# Engineering an antibody Fv against a type VI secretion protein

The target is a bacterial type VI secretion protein. Its site consists mostly of loops, where hydrophobic side chains lie among polar groups.

Target sequence: MGSPVSLKGHMHVCPKVDPGPRPHIGGPVISTQQSFVTVDGIPIATVGDTCICTGVPTNDGIASGSTIANINGKSIARQGDPCDHGGKLTQGVPWLTFE

Starting Fv: VH: DVQLQESGPGLVKPSQSLSLTCTVTGYSSSSLYAYNWIRQFPGNKLEWMGYITSYGSTVYNPSLKSRISITRDTSKNQFFLQLNSVTTEDTATYYCAISKLYYLYWGQGTLVTVSA VL: DIVLTQSPTIMSVSPGEKVTLTCSASSSVSTYNLYWYQQKPGSSPKVWIYSTSNLASGVPARFSGSGSGTSYSLTISSMEAEDAASYFCLQESSRPFTFGGGTKLELK

Folding the sequences together gives this model.
Amino acid sequence: MGSPVSLKGHMHVCPKVDPGPRPHIGGPVISTQQSFVTVDGIPIATVGDTCICTGVPTNDGIASGSTIANINGKSIARQGDPCDHGGKLTQGVPWLTFE
Amino acid sequence: DVQLQESGPGLVKPSQSLSLTCTVTGYSSSSLYAYNWIRQFPGNKLEWMGYITSYGSTVYNPSLKSRISITRDTSKNQFFLQLNSVTTEDTATYYCAISKLYYLYWGQGTLVTVSA
Amino acid sequence: DIVLTQSPTIMSVSPGEKVTLTCSASSSVSTYNLYWYQQKPGSSPKVWIYSTSNLASGVPARFSGSGSGTSYSLTISSMEAEDAASYFCLQESSRPFTFGGGTKLELK
């Protein structure tokens, strides 16, 4: 069973708290490494793409993705895939799934 | 704008196969889509039957088990429904529909009556 | 399968009245994957509200959507004649994708 593919603008949650305390909170994928493969004109996210953490100035990144599907050698990111700060992507396209 | 048009026989005998064609125009070659069949029974109940994706992956409603097949001819901008071993309970208006990100764009529908 | 129940099957409403249509799910549906479709007689369904609360292009501002979990609603703040139609909810949170049975909204 594959997981739904995430796009630019899809949300992640971030559990990290910086000193102070400053919770990261989470936010959308804001930058993608490719813009050619799209759903409704919106780029597919891949490993290494940037997510915003709305609670801090530091961005998060997508840490891992599909084991079988990639674009330009970068694994396709999916709902449930981990982010660098320890969170995960929470949204994806329900009809577009990869293992 | 995406345009969808169903075509095929409006009358099918029980135990035979129902075959429909959907012709699609006005979609972007750079986008991925799912190409769906959905039917509406007398009494207006809607049933999602399944789809085929731009890359050939198929997903079917388990209620149709192994009776359903959805295929696509990318060279003709067409996709197809085959429903085997039909009964009068398969009488419905059949829609083709294309999935974009958030929602479906529907064809006009074609009534298929299953009757001896 | 997630069963979506819409009640009542038919609702008659006078012009200017507030309308609330409900969609109850047999198990939790993500707010991102809950949609409403409008269908007028002789026409195919058209997307009306996507991801619970976002109006599709061209939908009048008197419409709104809300809900979470197993309970969702579509609201019309003031009924107009053109709003008479059947309304269906759709979930894409779990396969198979399923529609509610619909509510036919009539002008009284």

Structures and binding changes alike are computed for each variant, not measured. Numbering is sequential along each chain, and residues without a heavy-chain or light-chain label belong to the target. Each mutant is built on and compared with the reference, the best design so far.

1. Light-chain R95H and F97W alter CDR-L3, where arginine hydrogen-bonds to Thr97 and phenylalanine rests on Pro94. Should these edits be made, predicted recognition will continue essentially unaltered, so the reference stays. Histidine loses the bond, while tryptophan covers both Pro94 and Trp95. Loss and gain may cancel.

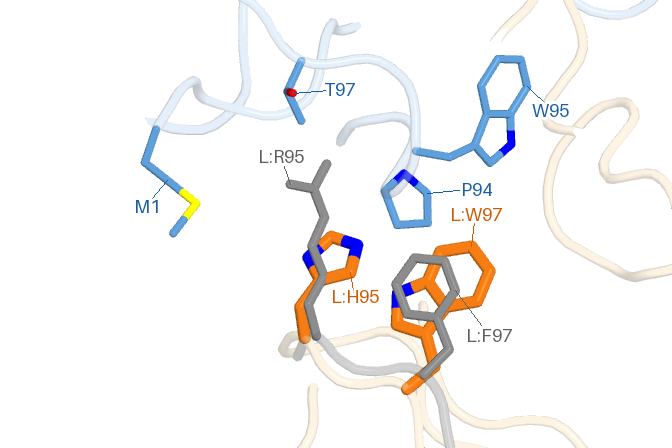
Light-chain R95H and F97W near Pro94, Trp95 and Thr97, with old side chains gray, new ones orange and target residues blue. These views use one predicted model apiece and draw its polar contacts as dashes; the discussion ignores those that don't recur across predictions.

2. Heavy-chain S30L and L101S replace a CDR-H1 serine whose backbone bonds to Thr38 and a CDR-H3 leucine touching Val39 and Asp40. The predicted binding outlook is neutral, and the reference stands. Those contacts vanish, but the Fv sits differently, so the result says little about either position.

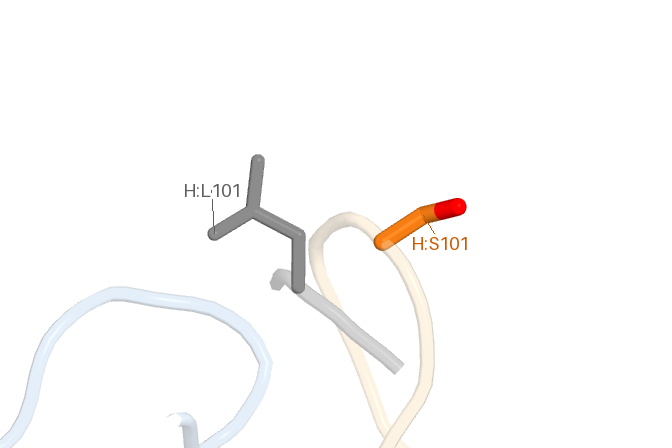
Heavy-chain L101S, with the old binder overlaid on the new pose.

3. Heavy-chain S99N changes a CDR-H3 serine against Trp95, and light-chain R95I removes the arginine bonded to Thr97. When both are introduced, the modelled complex is weaker, and neither is kept. Asparagine still meets Trp95, but isoleucine finds no lasting partner. Crowding or the missing bond could be responsible.

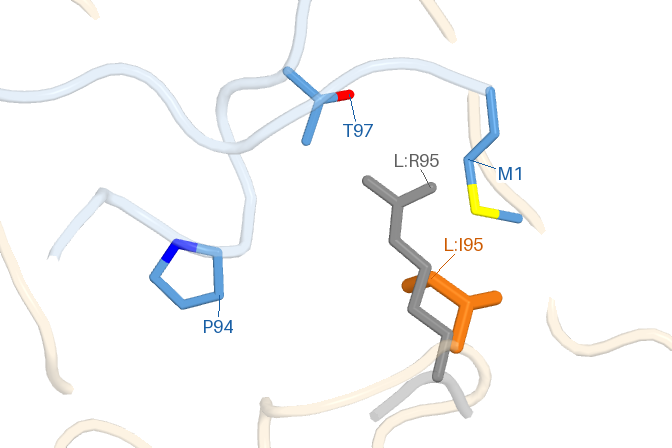
Light-chain R95I near Met1, Pro94 and Thr97.

4. The binder is changed by heavy-chain S31L, at a serine bonded to Thr38 and the Asp40 backbone, and light-chain F97Y, over Pro94. No net effect on binding is predicted, and the reference remains. Leucine only grazes Thr38, while tyrosine's hydroxyl bonds to the Pro94 backbone, perhaps compensating.

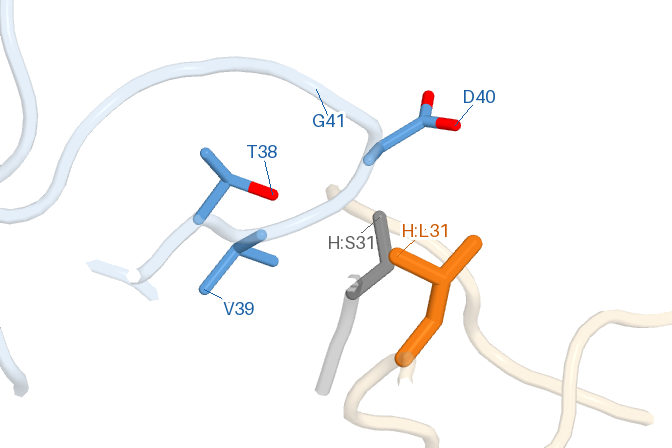
Heavy-chain S31L beside Thr38, Val39 and Asp40.

5. Light-chain E92M and F97W replace two CDR-L3 residues lying against Pro94. The predicted interaction benefits, and this mutant becomes the reference. Both new residues touch Pro94, and tryptophan also reaches Trp95. Methionine plausibly suits proline's nonpolar ring better than charged glutamate does. Tryptophan also appears in the neutral mutant 1, but neither edit is tested alone.

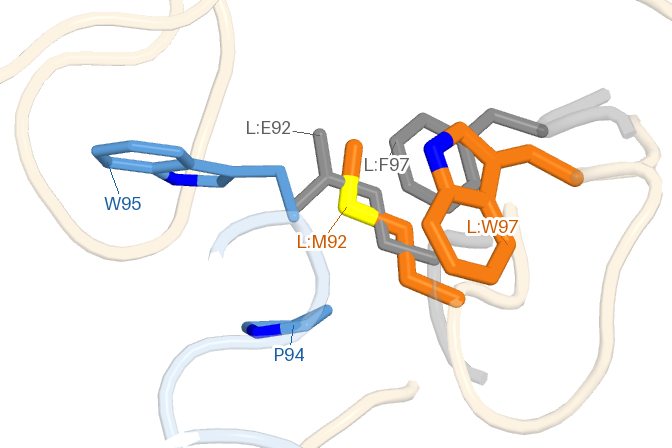
Light-chain E92M and F97W beside Pro94 and Trp95.

6. Heavy-chain Y51W replaces a CDR-H2 tyrosine that touches Trp95 and bonds to its backbone; light-chain Y32K replaces a CDR-L1 ring contacting Met11, Thr90 and Gln91. Should these edits be made, predicted recognition will deteriorate sharply, so both are dropped. Tryptophan keeps the packing without the bond, and lysine retains only Gln91. Both losses may contribute.

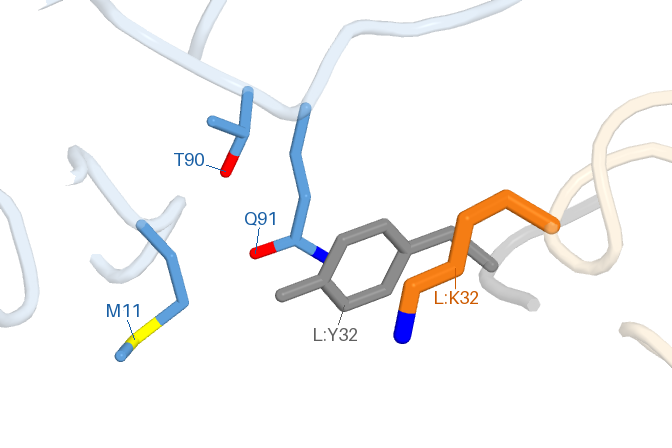
Light-chain Y32K near Met11, Thr90 and Gln91.

7. Heavy-chain T53K and S99T change a CDR-H2 threonine that grazes Trp95 and the serine lying against it. The predicted binding outlook is strongly negative, and the reference holds. No reliable bound arrangement emerges, so contacts cannot explain the result.

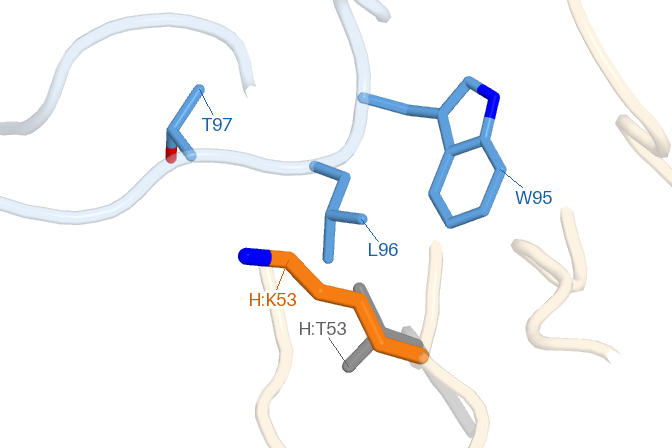
Heavy-chain T53K with Trp95, Leu96 and Thr97.

8. Heavy-chain Y51F removes the hydroxyl bonded to the Trp95 backbone, and light-chain Y35H replaces a tyrosine brushing Pro94. When both are introduced, the modelled complex is weaker, and they are discarded. Phenylalanine still touches Trp95, while histidine makes no stable contact. The lost bond may matter, although mutants 1 and 4 lose it without a net penalty.

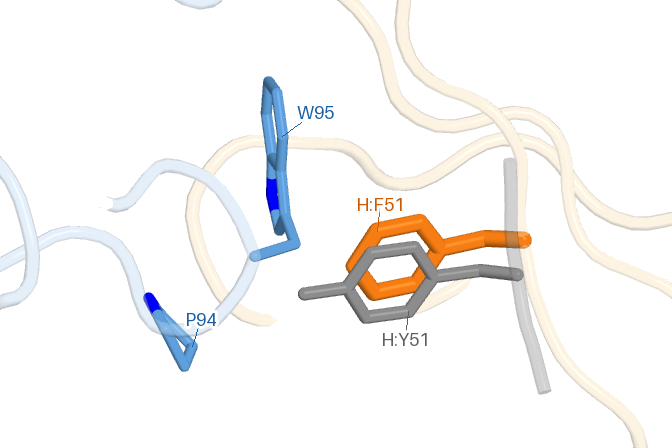
Heavy-chain Y51F beside Pro94 and Trp95.

9. The binder is changed by light-chain Y32F and N33Y in CDR-L1, where tyrosine meets Met11, Thr90 and Gln91, and asparagine scarcely reaches Pro94. What follows is a predicted enhancement of binding, giving a new reference. Phenylalanine contacts His10 and Gln91. The new tyrosine lies against Gln79 and Pro94 and hydrogen-bonds to Gln79 and the Gly92 backbone. Its ring probably spans a gap that asparagine cannot, though the pair shares the credit.

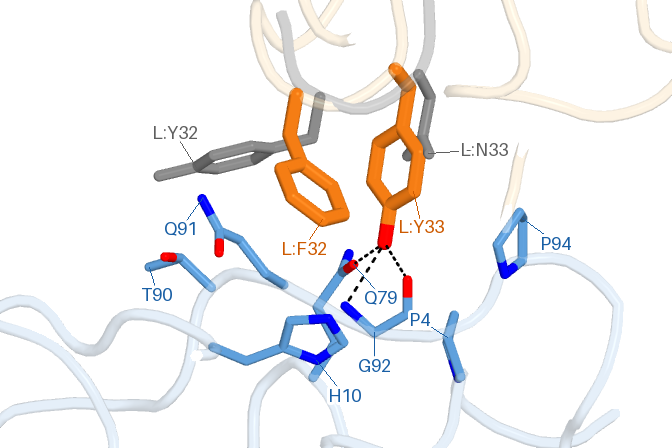
Light-chain Y32F and N33Y among His10, Gln79, Gln91, Gly92 and Pro94.

10. Light-chain F32T and Y33D replace those same rings, one against His10 and Gln91, the other engaging Gln79, Gly92 and Pro94. The predicted interaction suffers greatly, so the rings stay. Threonine loses steady contact and aspartate merely skims Pro94. Short polar side chains apparently cannot fill this space.

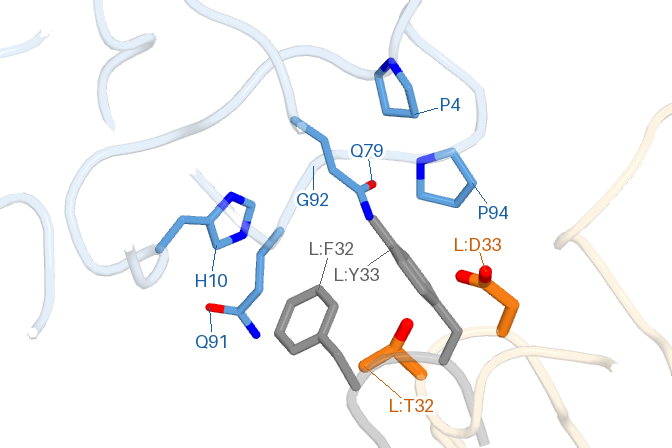
Light-chain F32T and Y33D with His10, Gln79, Gln91 and Pro94.

11. Heavy-chain L101Y enlarges a leucine now touching Asp40 and Ile42, while light-chain W97F shrinks the ring over Pro94 and Trp95. Should these edits be made, predicted recognition will deteriorate, so neither is adopted. Tyrosine gains Leu7 and a bond to His10 but leaves Asp40, and phenylalanine loses Trp95. The added contacts seem not to repay those surrendered.

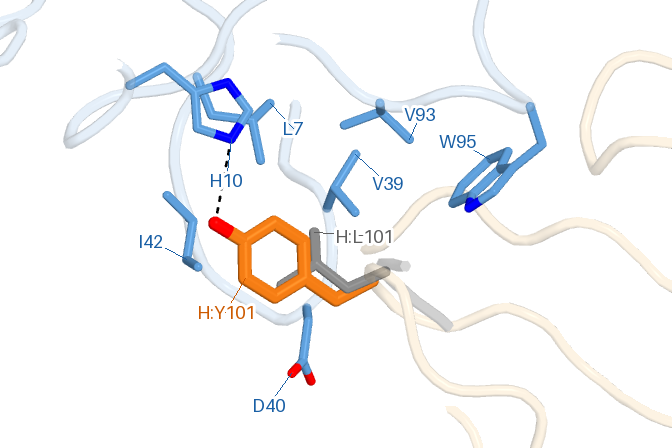
Heavy-chain L101Y among Leu7, His10, Asp40 and Ile42.

12. Light-chain Y33T and M92Y replace the tyrosine bonded to Gln79 and Gly92 and the methionine against Pro94. The computed binding outlook is strongly negative, leaving the reference unchanged. The incoming tyrosine maintains contact with Pro94, but threonine has no consistent partner. As in mutant 10, losing the CDR-L1 tyrosine is a likely cause.

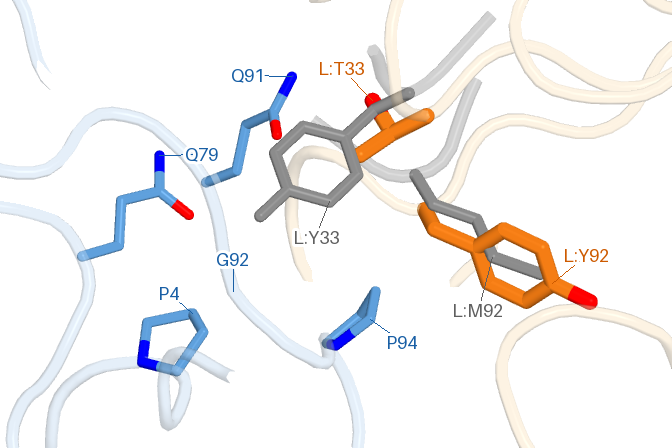
Light-chain Y33T and M92Y near Gln79, Gly92 and Pro94.

13. Heavy-chain A34L and K100R enlarge a CDR-H1 alanine against Trp95 and a CDR-H3 lysine against Asp40. When both are introduced, the modelled complex is much weaker, and they are rejected. Arginine forms a salt bridge with Asp40 and leucine touches Trp95, but the Fv shifts, and heavy-chain Leu32 and Tyr51 lose their packing against Trp95. The extra bulk may pry this cluster apart.

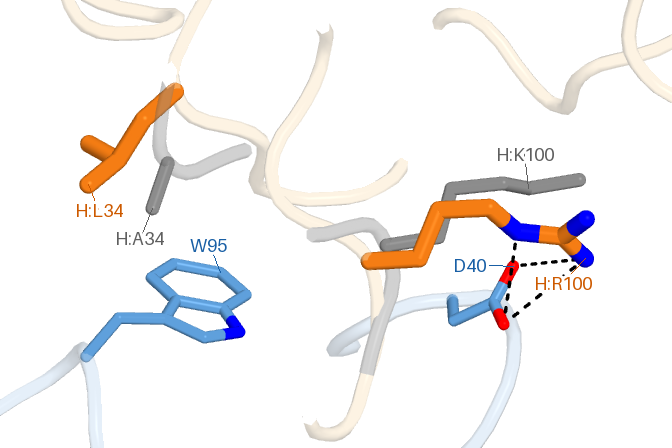
Heavy-chain A34L and K100R beside Asp40 and Trp95.

14. The binder is changed by heavy-chain L32F and S99L, where both old residues touch Trp95 and the leucine also meets Leu96. Impaired binding is predicted, and the reference is retained. Both replacements reach Trp95, but phenylalanine misses Leu96, and heavy-chain Leu101 loses Ile42. Room around Trp95 again appears limited.

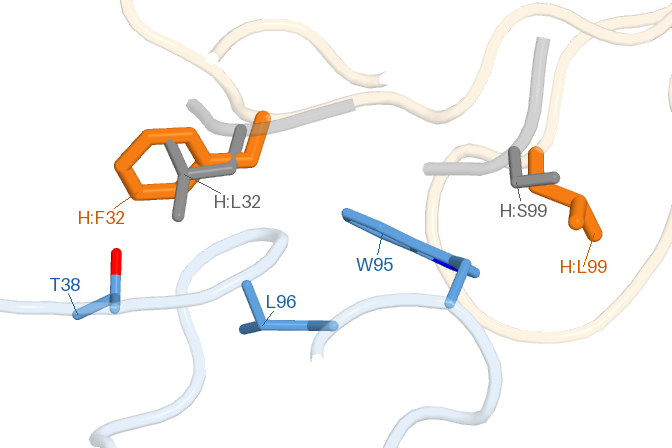
Heavy-chain L32F and S99L near Thr38, Trp95 and Leu96.

15. Heavy-chain L101F and Y102T alter CDR-H3, where leucine contacts Asp40 and Ile42, and tyrosine both touches and hydrogen-bonds to His10. The predicted interaction suffers, and the edits are set aside. Phenylalanine adds Leu7, but threonine only brushes Pro94. Losing the hold on His10 probably outweighs the extra packing.

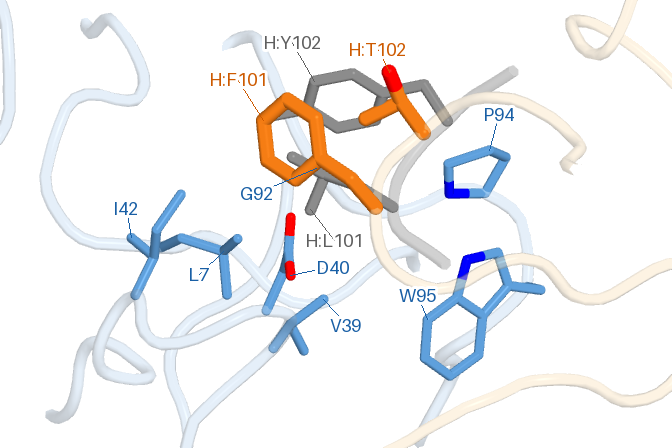
Heavy-chain L101F and Y102T with Leu7, Asp40, Ile42 and Pro94.

16. Heavy-chain Y55L replaces a CDR-H2 tyrosine resting on Leu96, and light-chain S30N lengthens a CDR-L1 serine with no regular partner. Should these edits be made, predicted recognition will improve, so both are kept. Leucine only lightly touches Leu96 and Phe98, while asparagine bonds to the Thr90 backbone. The amide's longer reach may explain the gain, but neither edit is isolated.

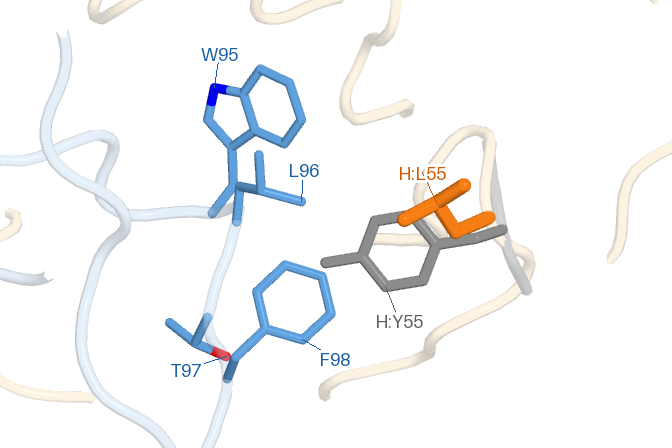
Heavy-chain Y55L near Leu96 and Phe98.

Mutant 16 is the best design overall and is predicted to bind far better than the start. It carries heavy-chain Y55L and light-chain S30N, Y32F, N33Y, E92M and F97W.

Final Fv: VH: DVQLQESGPGLVKPSQSLSLTCTVTGYSSSSLYAYNWIRQFPGNKLEWMGYITSLGSTVYNPSLKSRISITRDTSKNQFFLQLNSVTTEDTATYYCAISKLYYLYWGQGTLVTVSA VL: DIVLTQSPTIMSVSPGEKVTLTCSASSSVNTFYLYWYQQKPGSSPKVWIYSTSNLASGVPARFSGSGSGTSYSLTISSMEAEDAASYFCLQMSSRPWTFGGGTKLELK

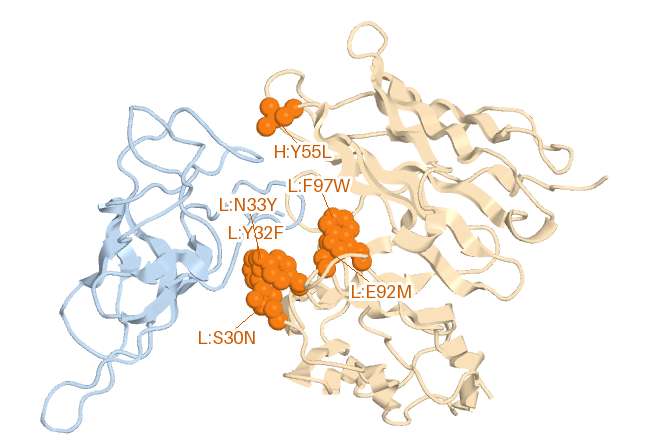
The final complex, with the target pale blue, the binder pale orange and side chains that differ from the start as orange spheres.

Because the edits come in pairs, the preferences at each position are inferences. The predictions favor a close fit around target Trp95, made by heavy-chain Leu32 and Tyr51 and the small heavy-chain Ala34 and Ser99. Heavy-chain Lys100 and Leu101 cover the Asp40 and Ile42 patch, while heavy-chain Tyr102 offers His10 a ring and a hydrogen bond.

Around target Pro94, they favor hydrophobic light-chain Met92 and Trp97, together with light-chain Tyr33, whose ring packs while its hydroxyl bonds. Aromatic light-chain Phe32 and the amide of light-chain Asn30 extend the interface to target Gln91 and Thr90. The predictions discourage added bulk around Trp95, short replacements for the contacting tyrosines, and trading established packing for a salt bridge.